Binder substitutions against a STAS domain-containing protein

The target is a STAS domain-containing protein from a Vulcanimicrobiota bacterium.

Target sequence: MKTKTTKVQIFASDLLDIERDEARIDAIVDRHTERVVVDIAELSILDVGRMRSLVALLRRSRAHGIEFSVRTSHDEVRRQLALTGLDRILEIDGDSAA

Starting binder: NEEEEDKEMKEMLIELLKKVKKGEISPEEAEKTILEIMSKSADPEFKEWFRKEFRKSAKKGKAREFLIAFLEILISVVQDKIDRRRQ

Modelled complex:
């Protein structure tokens, strides 16, 4: 049985929880999950620990064919993602929905 | 050839990651090596951001942990470039 498209939304504090305990990723990325959205719009700066968690989530999501995107609002965070090259491997939600 | 260059970069980053994890290279030497490896593909702003983040982590006594996390990020970025070329 499959509910409709299963979307998991996580936030900035969840990324820190993953950094402390990577087993948290297994609860997020499983066979029920069809899309993961990481909402870090509240962050004005993105630390390396959270960047590491984003990459770990991305790689796990791609391994399972799960859609993955990141929602941001602060220009500094977008600049950090661009400077690291992560903006080229992450789908950044910055435009209106279709 | 660009694919071969990316594979070589990935291998260098993986070897450096192993050395950092084993304590076979000082954090300061690893920072310098990362900057040399990145010099072909990274903006000057990114290199400056990396230097600042390294200094912040080193002040907290966490330079090694920072470098491990950062190297894992770089390896993932380079691997993604390789994967995209195969499409």
């Amino acid at each position: 049985m499959k509910t409709k498209t299963t979307k998991v939304q996580i936030f900035a504090s969840d990324l820190l929880d993953i950094e402390r305990d990577e087993a948290r990723i297994d609860a997020i990325v499983d066979r029920h999950t069809e899309r993961v959205v990481v909402d870090i719009a509240e962050l004005s700066i993105l630390d390396v620990g959270r960047m590491r968690s984003l990459v770990a989530l991305l790689r796990r999501s791609r391994a399972h064919g799960i859609e993955f995107s990141v929602r941001t609002s602060h220009d500094e965070v977008r600049r950090q993602l661009a400077l690291t090259g992560l903006d080229r491997i992450l789908e950044i939600d910055g435009d209106s929905a279709a | 050839n660009e694919e071969e260059e990316d594979k070589e970069m990935k291998e260098m980053l993986i070897e450096l990651l192993k050395k950092v994890k084993k304590g076979e290279i000082s954090p300061e030497e690893a920072e310098k090596t990362i900057l040399e490896i990145m010099s072909k593909s990274a903006d000057p702003e990114f290199k400056e951001w990396f230097r600042k983040e390294f200094r912040k982590s080193a002040k907290k006594g966490k330079a090694r942990e920072f470098l491990i996390a950062f190297l894992e990020i770089l390896i993932s970025v380079v691997q993604d470039k390789i994967d995209r070329r195969r499409q």

Every structure and binding outcome here is computed, not measured.

1. Problem: The starting binder has no reliable docked position, so its contacts are unknown. True or false: its S76→R substitution would favor binding. Solution: False; it is predicted to disfavor binding. The variant cannot be placed reliably either, so contacts offer no explanation.

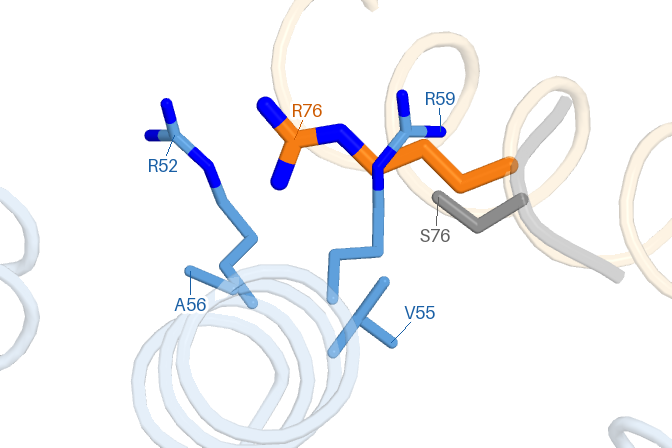
S76→R, with the old side chain gray, the new one orange, and target R52, V55, A56 and R59 blue. Dashes in these pictures mark polar contacts in a single prediction; some don't hold up in repeat predictions, and the text doesn't count them.

2. Problem: Is W49→H/S76→D, in binder helices 3 and 4, an upgrade on the same parent? Solution: No, a predicted downgrade. Docking remains uncertain, and neither substitution can be blamed alone.

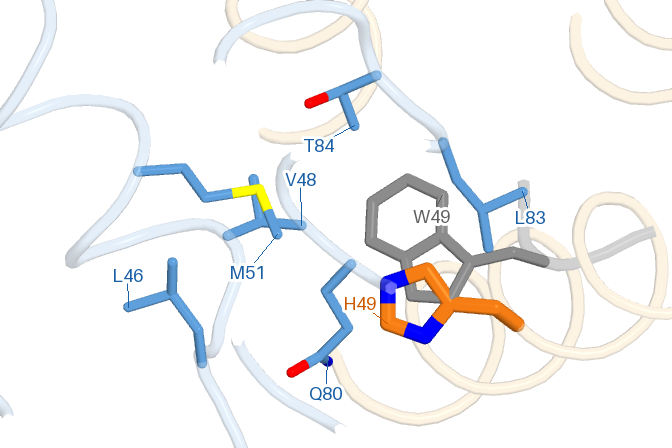
W49→H with target V48, M51, L83 and T84.

3. Problem: Binder P27 lies in helix 2 and D43 in a loop. Would P27→L/D43→P hurt binding? Solution: No, it is predicted to help, and this design becomes the parent. A credible complex emerges, with binder P43 against target L83 and binder L27 making no consistent contact. Proline may stiffen the loop and suit a leucine neighbor better than aspartate does, though either substitution could be responsible.

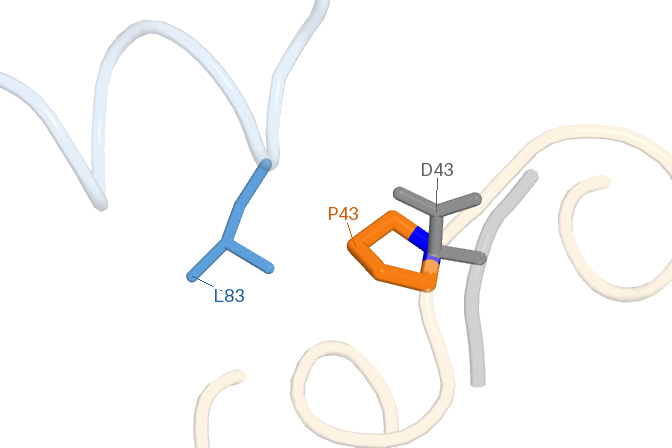
D43→P with target L83.

4. Problem: In binder helix 4, A69 rests on target R52, and F70 on target V48 and T84. Would A69→T/F70→L make a stronger or weaker candidate? Solution: Stronger, the prediction suggests, and both substitutions carry forward. Binder T69 reaches target V48 as well as R52, while binder L70 only grazes target T84. Binder R84 gains a hydrogen bond to the backbone of target R88. Redistributing bulk may seat the helix better.

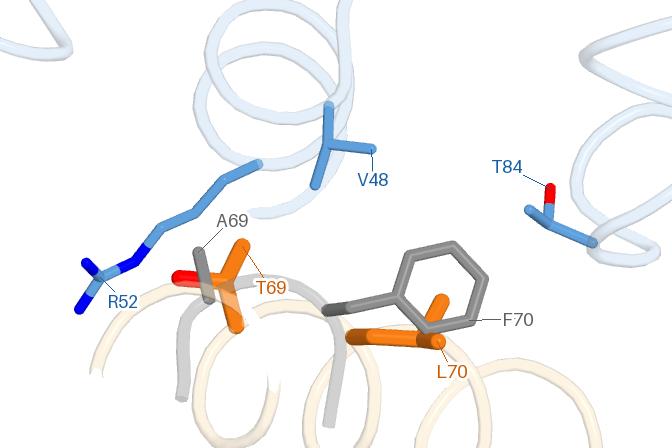
A69→T/F70→L with target V48, R52 and T84.

5. Problem: Binder E53, in helix 3, has no regular partner, while T69 touches target V48 and R52. True or false: E53→M/T69→E would favor binding. Solution: False; predicted binding suffers. Binder M53 finds no partner either. Binder E69 keeps target R52 but loses V48 and lies near target E19, so lost packing and charge repulsion may contribute.

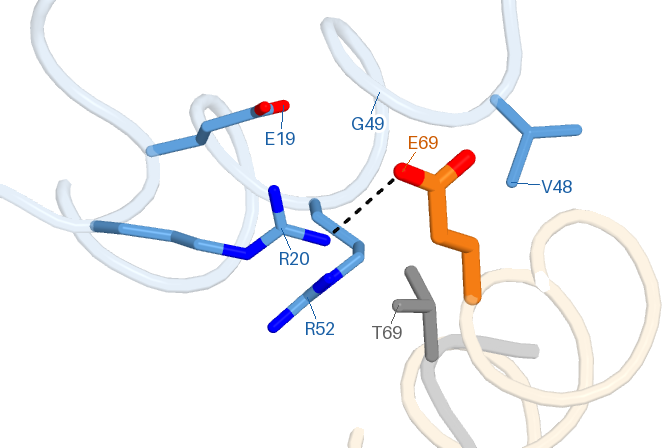
T69→E with target E19, V48 and R52.

6. Problem: In helix 4, binder V77 touches target G85 and L86, while binder D80 forms a salt bridge with target R62 and touches I89. Is V77→Y/D80→F an upgrade? Solution: No, a computed downgrade. The tyrosine meets target G85, R88 and I89, and the phenylalanine target L58, R59, R62 and I89. Broader aromatic packing apparently fails to repay the lost salt bridge.

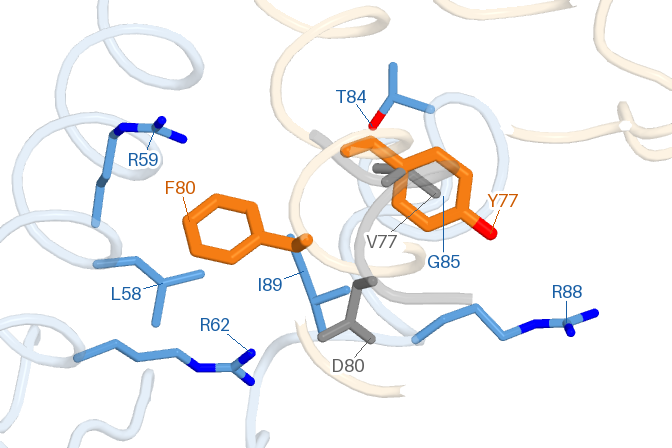
V77→Y/D80→F with target R59, R62, G85, R88 and I89.

7. Problem: Binder I73, in helix 4, nestles among target M51, R52, V55 and L86. Would I73→D hurt binding? Solution: Yes, it is predicted to hurt badly. The binder no longer docks reliably, probably because burying a carboxylate in this largely nonpolar patch is costly.

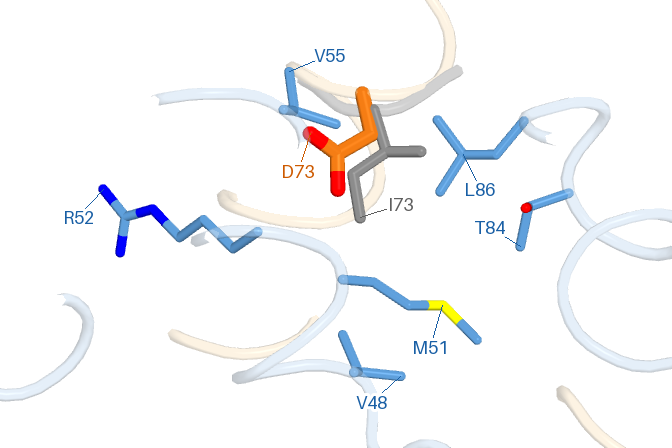
I73→D overlaid on the parent's pose, with target M51, R52, V55 and L86.

8. Problem: Binder P43 touches target L83, and binder K81 lies against the similarly positive target R88. Would P43→M/K81→Q make a stronger or weaker candidate? Solution: Neither; it is predicted to be about equivalent, so the parent stays. Binder M43 reaches target A82 and L83, binder F46 settles onto that leucine, and Q81 only brushes target R88. Relief from repulsion may be offset by binder R84 losing its backbone hydrogen bond.

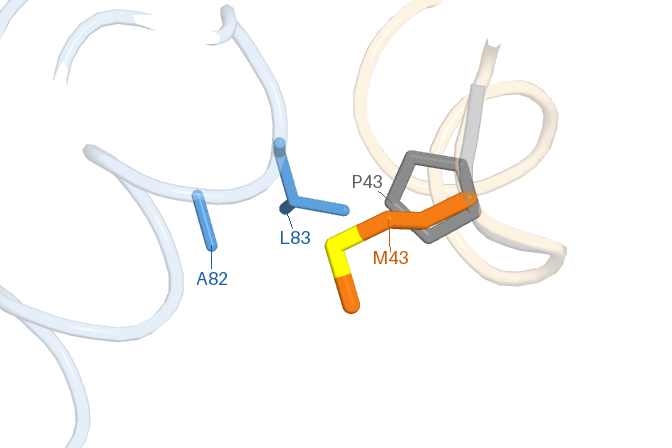
P43→M with target A82 and L83.

9. Problem: Binder W49 covers target V48, L83 and T84, while binder E53 lacks a consistent contact. True or false: W49→F/E53→V would favor binding. Solution: False; it is predicted to disfavor binding strongly. Binder F49 keeps target L83 and T84, leaving target V48 to binder V53. Tryptophan's larger ring may span this surface better, though its effect is not isolated.

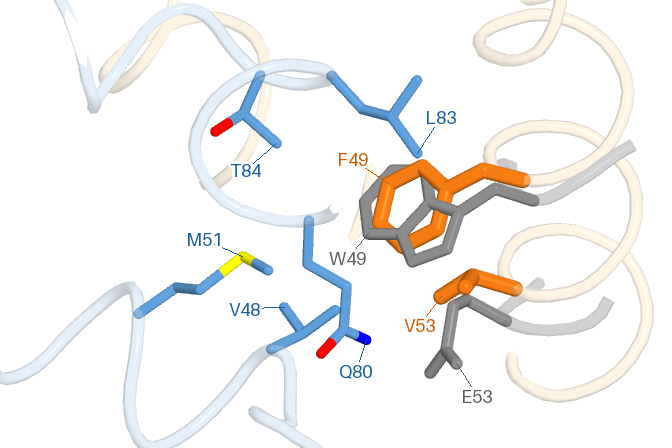
W49→F/E53→V with target V48, L83 and T84.

10. Problem: Binder D80 pairs with target R62 and touches I89, while binder D83 has no lasting contact. Is D80→E/D83→E an upgrade? Solution: Yes, a predicted upgrade and the new parent. Binder E80 forms salt bridges with target R59 and R62, and binder E83 grazes target R59. Glutamate's extra reach likely suits these arginines. Elsewhere, binder T69 gains a hydrogen bond to target R52, and binder R84 moves from target R88 toward R62.

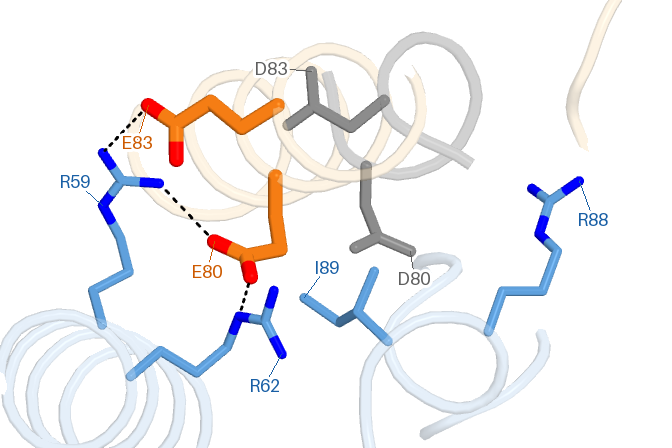
D80→E/D83→E with target R59, R62, R88 and I89.

11. Problem: E2 and I14, in binder helix 1, do not consistently touch the target. Would E2→K/I14→E hurt binding? Solution: No, the prediction shows no real effect, and the parent stays. The replacements also remain off the interface, which probably explains it.

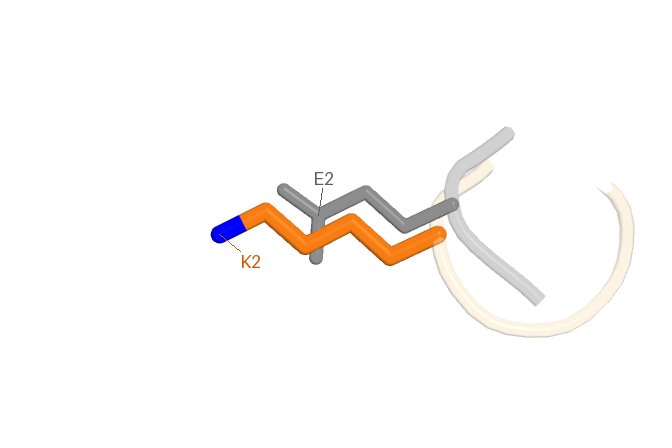
E2→K, with no target residue near enough to draw.

12. Problem: Binder F46, in helix 3, brushes target L83. Binder R84 lies against target R62 and I89, hydrogen bonding to the latter's backbone. Would F46→W/R84→Q make a stronger or weaker candidate? Solution: Much weaker, by prediction. Binder W46 packs against target L83 and bonds to its backbone, but binder Q84 merely skims target R88. Losing the arginine's contacts may outweigh the gains, or position 46 may tolerate replacement poorly.

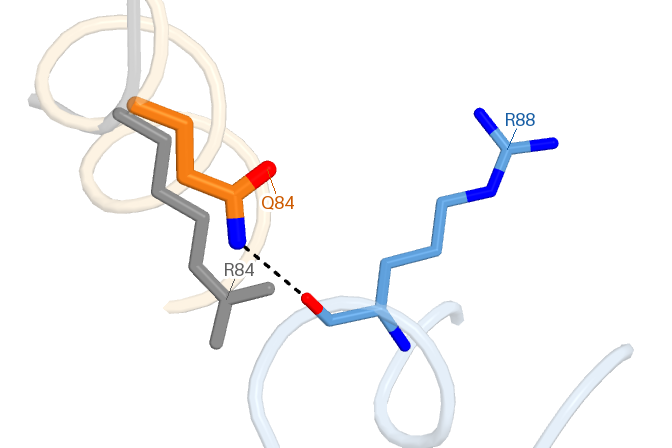
R84→Q with target R88, the parent overlaid on the variant's pose.

13. Problem: Binder F46 and E83 lightly touch target L83 and R59, respectively. True or false: F46→I/E83→L would favor binding. Solution: False; predicted binding falls sharply. Binder I46 meets target R79 and L83, but the binder's new leucine finds no partner. Binder W49 loses target T84, and binder I73 loses target V48, suggesting a shift that loosens central packing.

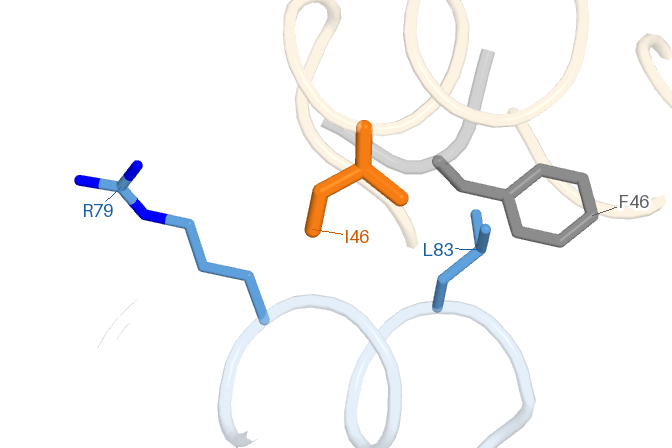
F46→I with target R79 and L83, the parent overlaid on the variant's pose.

14. Problem: Binder E45, in helix 3, skims target R79 and L83, and the binder's terminal Q87 hydrogen bonds to target R62. Is E45→N/Q87→R an upgrade? Solution: No, a predicted downgrade. Binder N45 keeps the light contacts, but R87 loses the hydrogen bond. Both substitutions also make the binder more positive, which may suit this arginine-rich surface poorly.

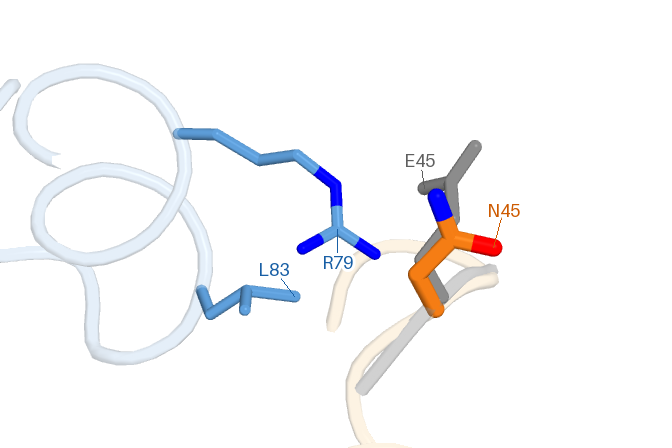
E45→N with target R79 and L83.

15. Problem: Binder I73 contacts target V48, M51, R52 and L86, while binder E80 pairs with target R59 and R62. Would I73→D/E80→M hurt binding? Solution: Yes, it is predicted to hurt severely. Reliable docking disappears, as with I73→D alone, so the cost of removing the charge at position 80 is unclear.

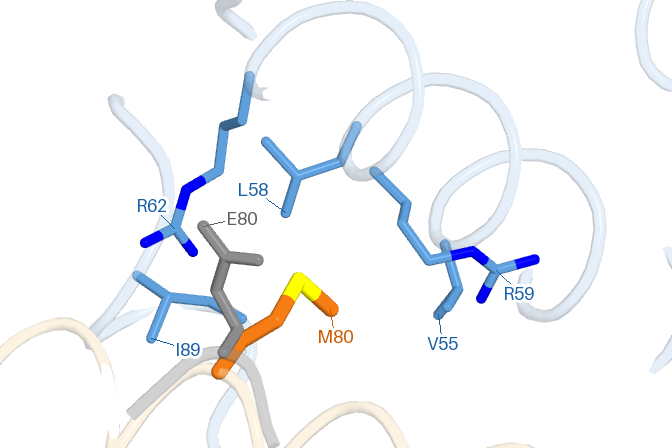
E80→M with target V55, R59, R62 and I89.

16. Problem: Binder S76, in helix 4, rests against target V55. Would S76→L make a stronger or weaker candidate? Solution: Far weaker, as modelled. Leucine keeps target V55 and adds R59, while binder T69 loses its hydrogen bond to target R52. The added bulk may disturb how this parent's helix sits.

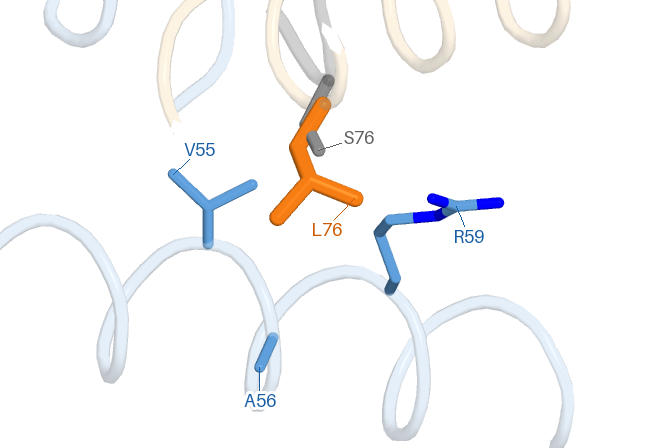
S76→L with target V55, A56 and R59.

17. Problem: Binder I73 still sits among target V48, M51, R52 and L86. True or false: I73→V would favor binding. Solution: True, according to the prediction, and this design becomes the parent. Valine retains only target M51 and R52, and binder T69 loses its hydrogen bond. These losses do not explain the gain; perhaps a smaller nonpolar side chain fits more comfortably.

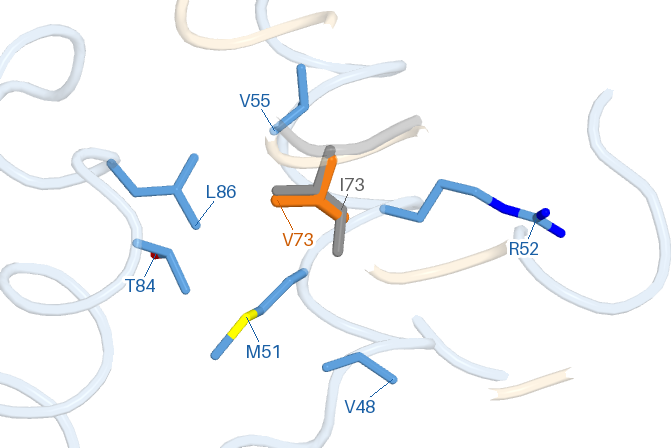
I73→V with target V48, M51, R52 and L86.

18. Problem: With V73 in the binder, S76 still touches target V55. Is S76→L an upgrade here? Solution: No, more of a predicted sidegrade, and the parent stays. Leucine again meets target V55 and R59, while binder E65 approaches the similarly negative target E19. The smaller valine one helical turn away may leave room for bulk that was previously costly.

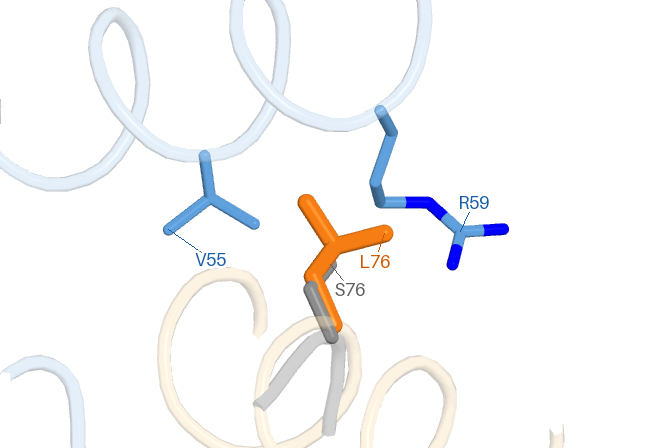
S76→L with target V55 and R59.

The best design overall is design 17, carrying P27→L/D43→P/A69→T/F70→L/I73→V/D80→E/D83→E. It is predicted to be a far better binder than the start, with a confidently modelled interface.

Final binder: NEEEEDKEMKEMLIELLKKVKKGEISLEEAEKTILEIMSKSAPPEFKEWFRKEFRKSAKKGKAREFLITLLEVLISVVQEKIERRRQ

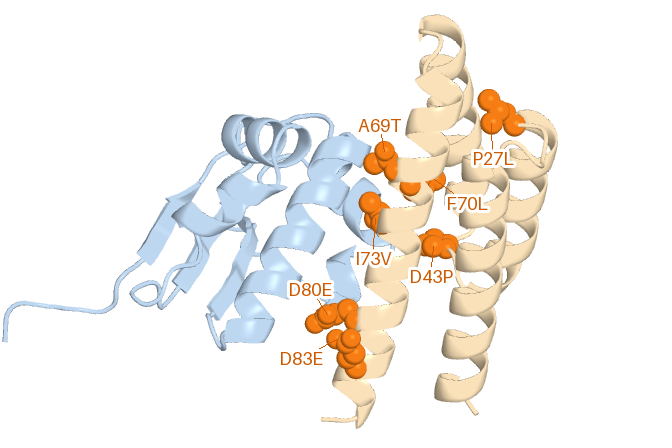
The final complex, with the target pale blue, the binder pale orange and side chains that differ from the start as orange spheres.

The predictions favor a largely nonpolar center. Binder P43, F46 and W49 cover target L83, while binder W49, F66, T69 and L70 surround target V48. Binder V73 meets target M51 and R52, and binder V77 meets target G85, L86 and I89. Position 73 does best with a compact hydrophobic side chain, and small serine is the safer choice at 76.

Around this center, they favor glutamates facing arginines: binder E72 with target R52, E80 with target R59 and R62, and E83 with target R59. Binder R84 appears worth keeping despite its charge, perhaps for its packing and backbone hydrogen bond at target I89.

The predictions argue most clearly against aspartate at binder position 73. On the less certain evidence of paired substitutions, they also discourage glutamate at 69, aromatic rings at 77 and 80, and replacing binder F46, W49 or R84.